# Exploring mutations in a minibinder against thioredoxin

Thioredoxin target: MQIDTAEVERFIQEVNESELPVLVDFWAPGCQPCEMLSPIVDKIATQYSDHLKLIKINVEKSFSIPMHYNLDCFPTLLMFNAGQVVEKIVGTVPEAVLMKVIRKHLAT

Starting binder: NRKEKIIKKGKKKFKKDKSFIKKAKKILGKEKLSDDVFLDKLLRRMLDPDENERVAKKLLKNGFAHSPAFWRFLRFIKKNQ

Co-folded model of the target and the binder:
Amino acid sequence: MQIDTAEVERFIQEVNESELPVLVDFWAPGCQPCEMLSPIVDKIATQYSDHLKLIKINVEKSFSIPMHYNLDCFPTLLMFNAGQVVEKIVGTVPEAVLMKVIRKHLAT
Amino acid sequence: NRKEKIIKKGKKKFKKDKSFIKKAKKILGKEKLSDDVFLDKLLRRMLDPDENERVAKKLLKNGFAHSPAFWRFLRFIKKNQ
């Protein structure tokens, strides 16, 4: 299997260069739990747009990135701070739970 | 010979993933093959750098993003290339 090394390197660079924490939403088409989570993630990202960066990865189009992070279940949220994964949330969670987790890692 | 060792190891590792095999056989049009023969052929295609991305994408377009066995299978291929 050839991993698209350039795609993964661009993703890692984008995450490493962000001065804000990065929330990454790994999702797949036809995934009902992904559809349930997406508006919650979008709402939080909008509310915290000055404190949080959102990246969405469609795993059917970009399977090299989820492989790099050894993901095998979707939806999955990864939160990065200073280039490091600080949270991994698999599946859906209530908005209040997600907010609590995200707030732990928000930058000023 | 290295390739043949990898194929033997992969067949042993994935032979119990019956749902993955059944679905992959259906999507790839190989329902008539035994699981052993199919898995052998699938591993050979996935170890071929000219074919593997196309096969993976075809399975992904057919719902395999929701199969943990599929992602374990991809990691096995990556690890053994």

All structures and effects on binding here are computed predictions, not measurements.

## N to I at position 52, E to D at 53, L to R at 74, R to N at 75

Problem: Do these mutations leave predicted binding better or worse than in the starting binder?

Solution: Worse, so they are dropped. Originally, binder N52 grazes target M1, binder E53 and L74 rest against target F63, L74 also meets target M67, and binder R75 forms a salt bridge with target D72. The variant cannot be placed reliably. Putting charged R74 against hydrophobic side chains may hurt, but no single mutation can be blamed.

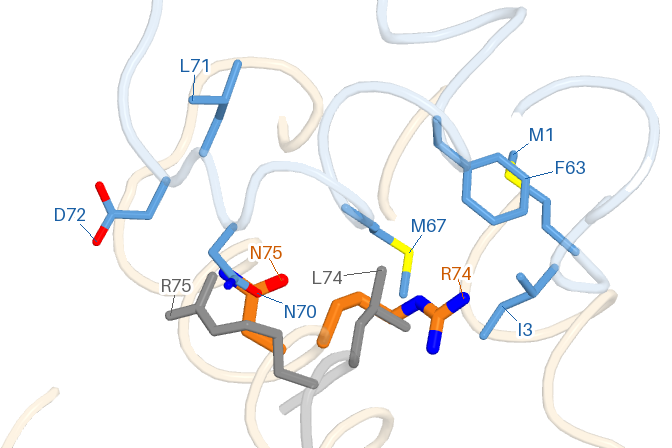
R to N at position 75 and L to R at 74 near target F63, M67 and D72, with old side chains gray, new ones orange and target residues blue. In every panel, a dashed line is a polar contact in that particular model; the description keeps to bonds found in a majority of the models.

## H to Q at position 66

Problem: Is the binder improved by this mutation?

Solution: It appears so in the prediction, and this variant becomes the parent sequence. Binder loop residue 66 lies against target C31 both before and after. The flexible amide of Q may fit there more comfortably than a ring, although the contacts show no difference.

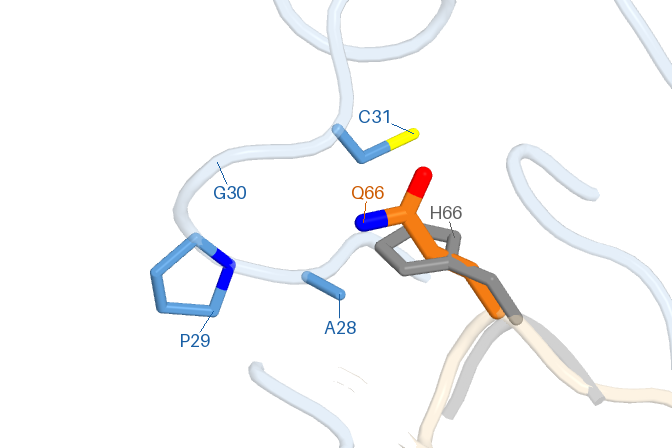
H to Q at position 66 beside target A28, P29, G30 and C31.

## N to S at position 52, L to M at 74, I to L at 77, K to A at 78

Problem: Is this variant a gain or a loss for binding?

Solution: A predicted gain, and all four mutations are kept. In the binder's fifth helix, L74 touches target M67, whereas M74 also reaches target M1 and F63. Binder A78 retains target I3 but gives up M67, while positions 52 and 77 stay against target M1. Binder M46 also gains packing and a backbone hydrogen bond with that residue. Flexible M74 may suit this hydrophobic patch, though its contribution is not isolated.

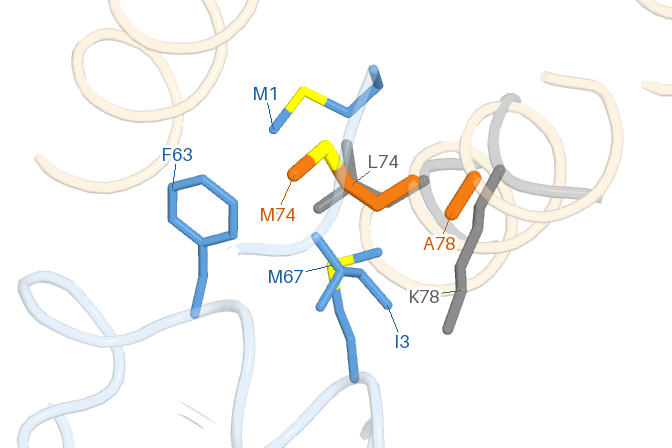
L to M at position 74 and K to A at 78 near target M1, I3, F63 and M67.

## L to A at position 43

Problem: Does this variant bind better or worse than the parent sequence?

Solution: Better, as modelled, so A43 is carried forward. Neither side chain at this third-helix position holds a contact with the target. Elsewhere, binder R75 gains target M67 and binder L77 gains a backbone hydrogen bond with target M1, while binder S52 and M74 lose target M1 and F63, respectively. The smaller residue may let the helices settle differently.

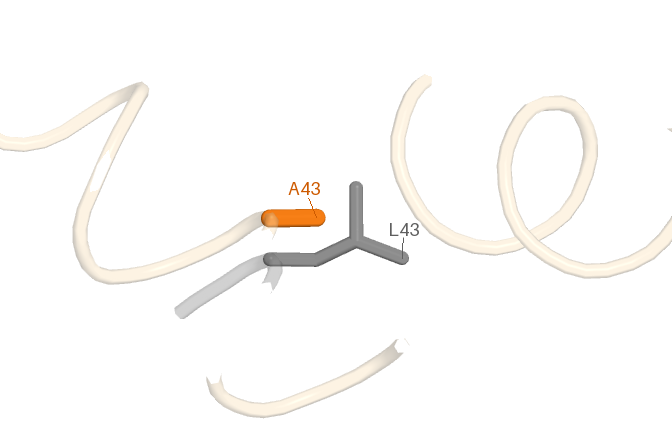
L to A at position 43, with no target residue close enough to draw.

## P to K at position 49

Problem: Does this mutation improve the binder?

Solution: Apparently not; predicted binding is about the same, and P49 stays. In this binder loop, P49 grazes target Q2 and K49 meets it more fully. Binder S52 regains target M1, but binder L77 loses its backbone hydrogen bond there. These small changes may cancel.

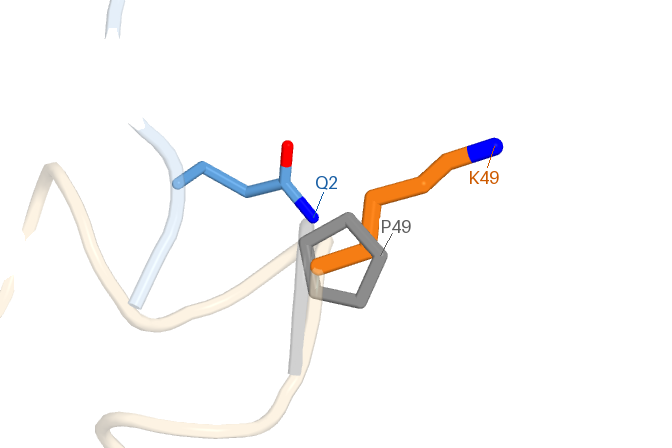
P to K at position 49 beside target Q2.

## F to L at position 64

Problem: Would you call this mutation a gain or a loss?

Solution: A computed gain, and L64 joins the parent sequence. Neither the aromatic ring nor its smaller replacement makes a lasting target contact from this binder loop, so the contacts do not explain the improvement.

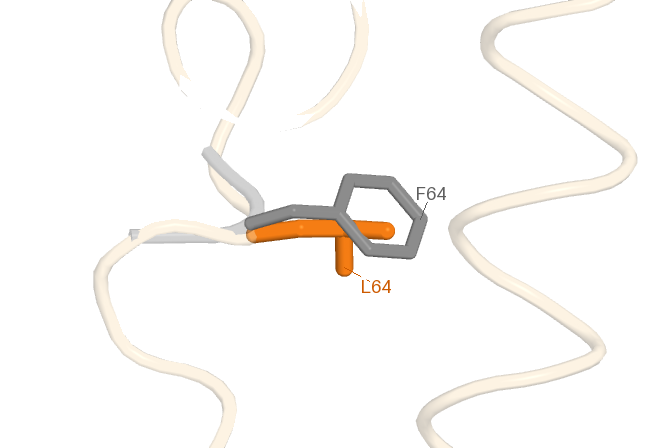
F to L at position 64, with no target residue near enough to show.

## A to M at position 56

Problem: Does this mutation leave binding better or worse?

Solution: Worse by prediction, so A56 stays. In the binder's fourth helix, A56 sits against target F63; M56 touches both F63 and target M1. Binder M46 meanwhile trades its packing against target M1 for a backbone hydrogen bond. The longer side chain may crowd a space that a methyl group already fills well.

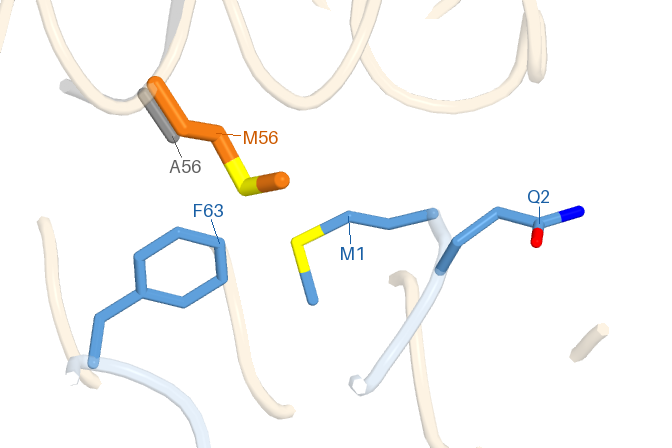
A to M at position 56 near target M1, Q2 and F63.

## M to E at position 46, K to E at 61, M to G at 74, R to I at 75

Problem: Is the binder improved by these mutations?

Solution: It appears not; predicted binding is far worse, and the variant is discarded. In the parent sequence, binder M46 and M74 cover target M1, binder M74 and R75 meet target M67, and binder K61 skims target E60. No dependable arrangement emerges for the variant. Lost hydrophobic packing and a helix-loosening G are plausible causes, but cannot be separated from the other changes.

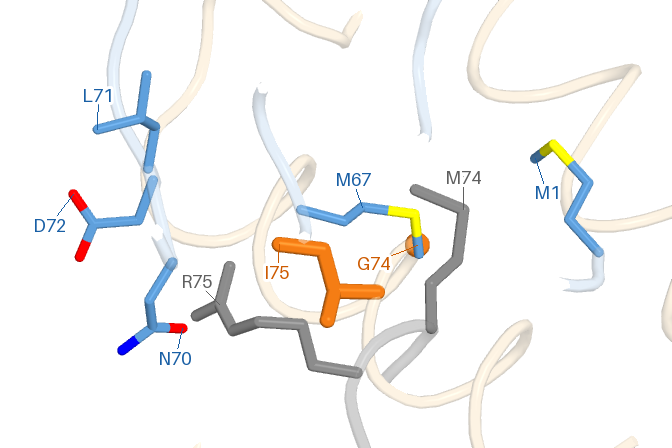
R to I at position 75 and M to G at 74 near target M1, M67, N70 and D72.

## L to A at position 47

Problem: Is this variant a gain or a loss, in your view?

Solution: A predicted loss, so L47 remains. Both side chains only brush target M1 from the binder's third helix, leaving the result unexplained by contacts. The larger L may help support the binder's own fold.

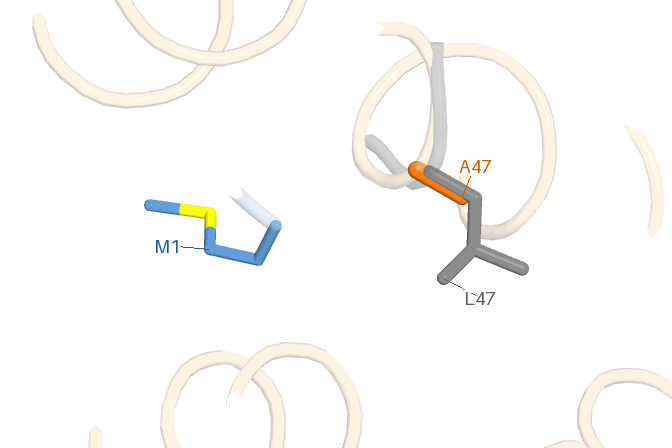
L to A at position 47 near target M1.

## L to Y at position 77

Problem: Is binding better or worse with this mutation?

Solution: Neither; modelled binding looks about equal, and L77 stays. In the binder's fifth helix, L77 grazes target M1, whereas Y77 makes a backbone hydrogen bond with it. Binder M46 gains such a bond too, while binder Q81 loses its packing there. Extra hydrogen bonds to a presumably mobile chain end may be worth little.

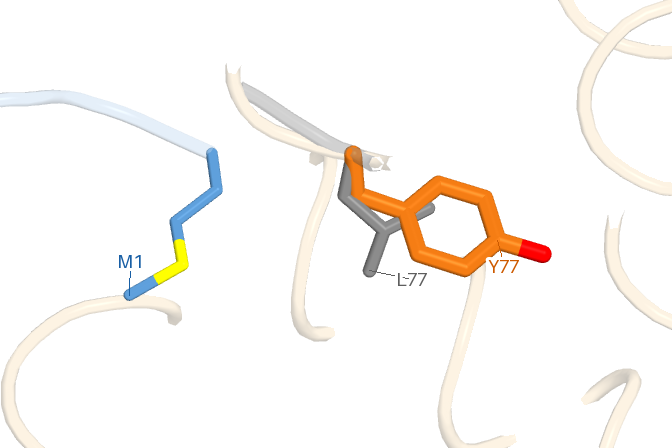
L to Y at position 77 beside target M1.

## L to F at position 47, L to I at 60, P to V at 68, R to V at 75

Problem: Do these mutations improve the binder?

Solution: Apparently not; computed binding is far worse, and none is kept. Beforehand, binder L47 skims target M1, binder L60 lies against target E60 and F63, and binder P68 and R75 both engage target D72. The variant has no trustworthy placement. I and V branch close to the backbone and might fit these helical sites poorly, but the individual effects are unknown.

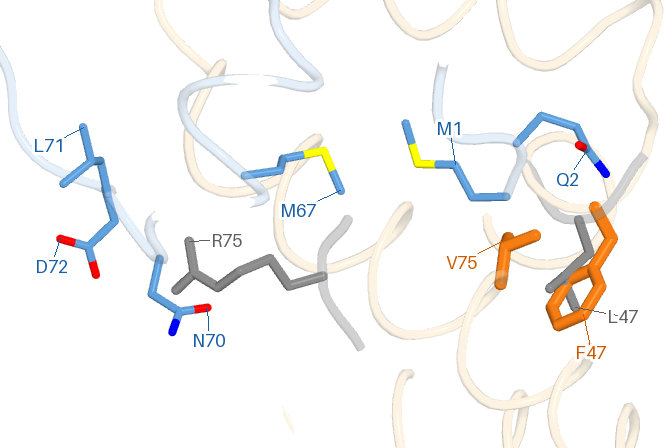
R to V at position 75 and L to F at 47, laid onto the parent sequence's pose near target M1, Q2, M67 and D72.

## M to Q at position 46, L to F at 47, A to S at 56, R to Y at 72

Problem: Does this variant amount to a gain or a loss?

Solution: A large predicted loss, so it is set aside. Binder positions 46 and 47 lose touch with target M1, and position 72 loses its faint contact with target D72. Binder residue 56 switches from target F63 to M1. Binder E53 and K57 also leave F63, although binder M74 gains it, and binder R75 loses its salt bridge. This suggests that the fourth helix shifts, with no one mutation clearly responsible.

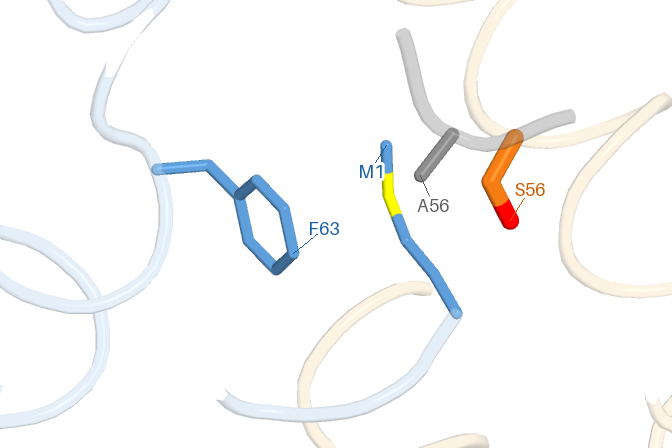
A to S at position 56 near target M1 and F63.

## L to R at position 60

Problem: Does this variant bind better or worse than the parent sequence?

Solution: Far worse in the prediction, so L60 stays. Binder L60 nestles against target E60 and F63. R60 still touches F63 and hydrogen bonds to the target E60 backbone, but its fourth-helix neighbours E53, A56 and K57 all lose F63, with E53 and A56 meeting target M1 instead. The long, charged side chain seems to disturb more packing than a hydrogen bond can repay.

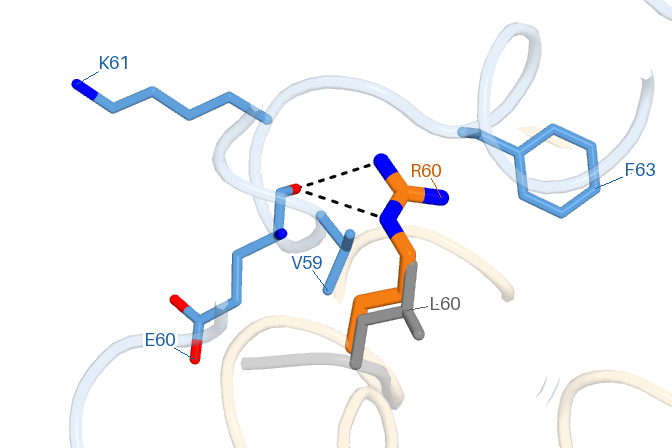
L to R at position 60 near target V59, E60, K61 and F63.

## R to Y at position 75

Problem: Is the binder improved by this mutation?

Solution: It appears not; predicted binding hardly changes, and R75 is retained. Binder R75 touches target M67 and N70, hydrogen bonds to the target L71 backbone and forms a salt bridge with target D72. Y75 keeps only the N70 contact. The salt bridge therefore seems dispensable, at least when a large aromatic residue takes over.

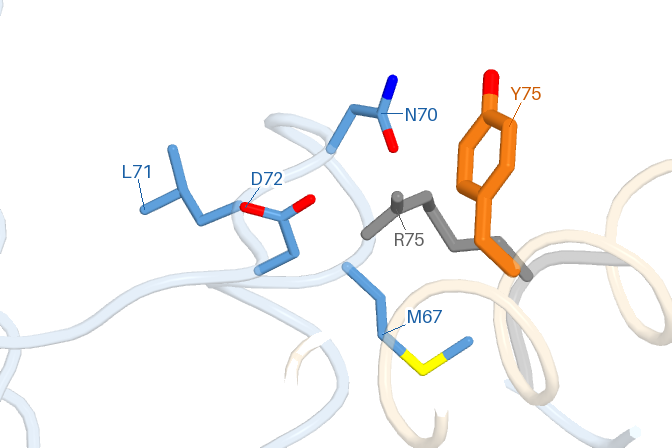
R to Y at position 75 near target M67, N70, L71 and D72.

## L to M at position 47, E to L at 53, K to H at 61, Q to K at 66

Problem: Would you expect a gain or a loss from these mutations?

Solution: A large computed loss, and the parent sequence stands. Binder Q66 rests on target C31, whereas K66 only skims target G30 and C31. Binder positions 47 and 53 keep their contacts, binder H61 meets target E60 more fully, and binder A78 loses target I3. A charge may be unwelcome beside C31, but this variant does not test that alone.

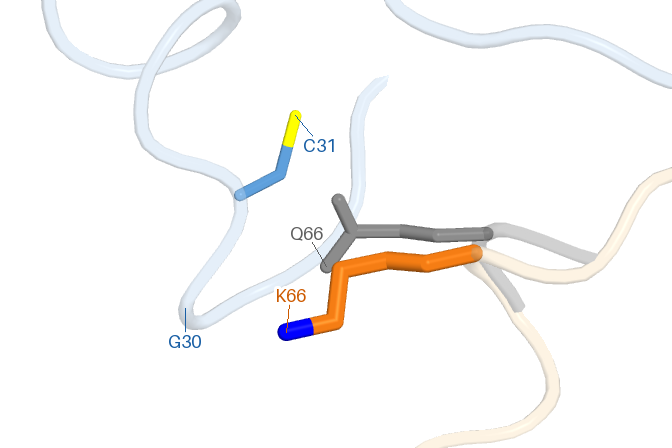
Q to K at position 66 beside target G30 and C31.

## E to K at position 53

Problem: Does this mutation leave binding better or worse?

Solution: Neither; predicted binding is about equal, so E53 stays. Both side chains lean on target F63 from the binder's fourth helix. Their shared hydrocarbon stem probably matters more than the charge at the tip.

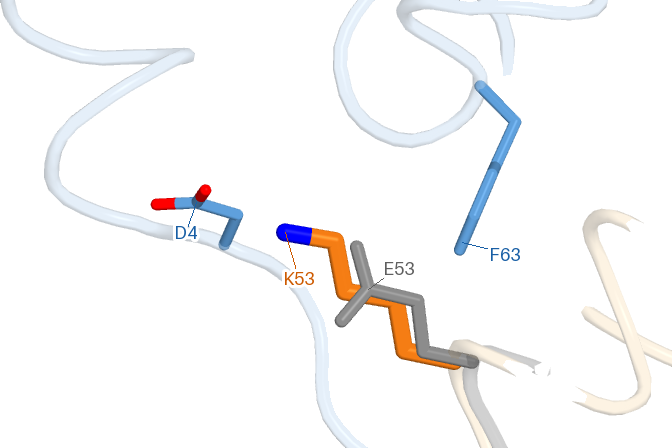
E to K at position 53 near target D4 and F63.

## Q to V at position 81

Problem: Does this mutation improve the binder?

Solution: Apparently not; modelled binding is much the same, and Q81 remains. At the binder's tail, V81 preserves packing against target M1 but loses the hydrogen bond Q81 makes to its backbone. Binder A78 also loses target I3. Neither lost contact appears essential.

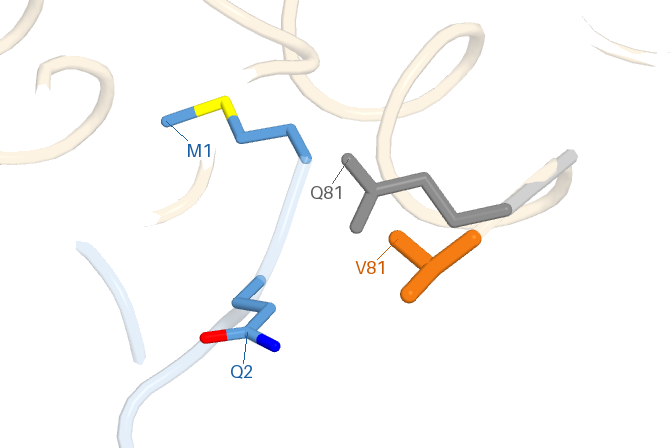
Q to V at position 81 beside target M1 and Q2.

## What this target wants from a binder

Best design overall: NRKEKIIKKGKKKFKKDKSFIKKAKKILGKEKLSDDVFLDKLARRMLDPDESERVAKKLLKNGLAQSPAFWRFMRFLAKNQ

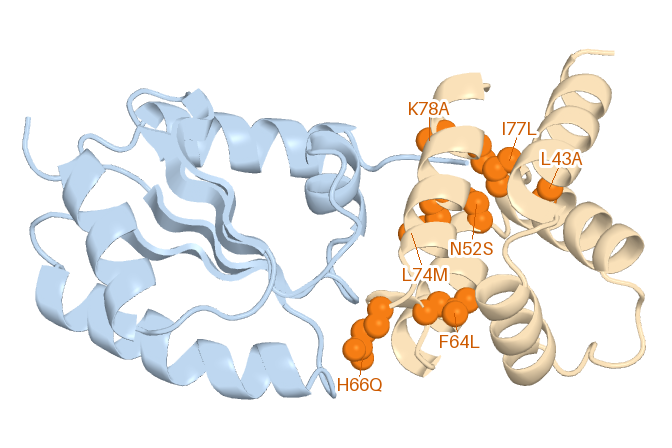
The final complex, with the target pale blue, the binder pale orange and side chains that differ from the start as orange spheres.

This design is predicted to bind far better than the start, with a confidently modelled interface. It carries L to A at position 43, N to S at 52, F to L at 64, H to Q at 66, L to M at 74, I to L at 77 and K to A at 78.

The predictions favor close packing around target F63, supplied by binder E53, A56, K57 and L60. They prefer small A at 56 and hydrophobic L at 60, while 53 accepts either charge. Binder W71, never varied, spans target V59, F63, P66, M67, D72 and F74. Binder M46 and M74 cover target M1, with M74 also on target M67; hydrophobic residues seem to suit both, though they change only in combinations. Neutral, polar Q is favored at binder position 66 against target C31, and either R or Y serves at 75. At or beyond the interface's edge, binder A43, L47 and L64 are preferred.

The predictions argue against bulk at binder position 56, R at 60 and trimming 47 to A. Combinations that put R or G at 74, or polar residues at 46, also fare poorly. An added hydrogen bond is no guarantee of better predicted binding, especially when it costs packing around target F63.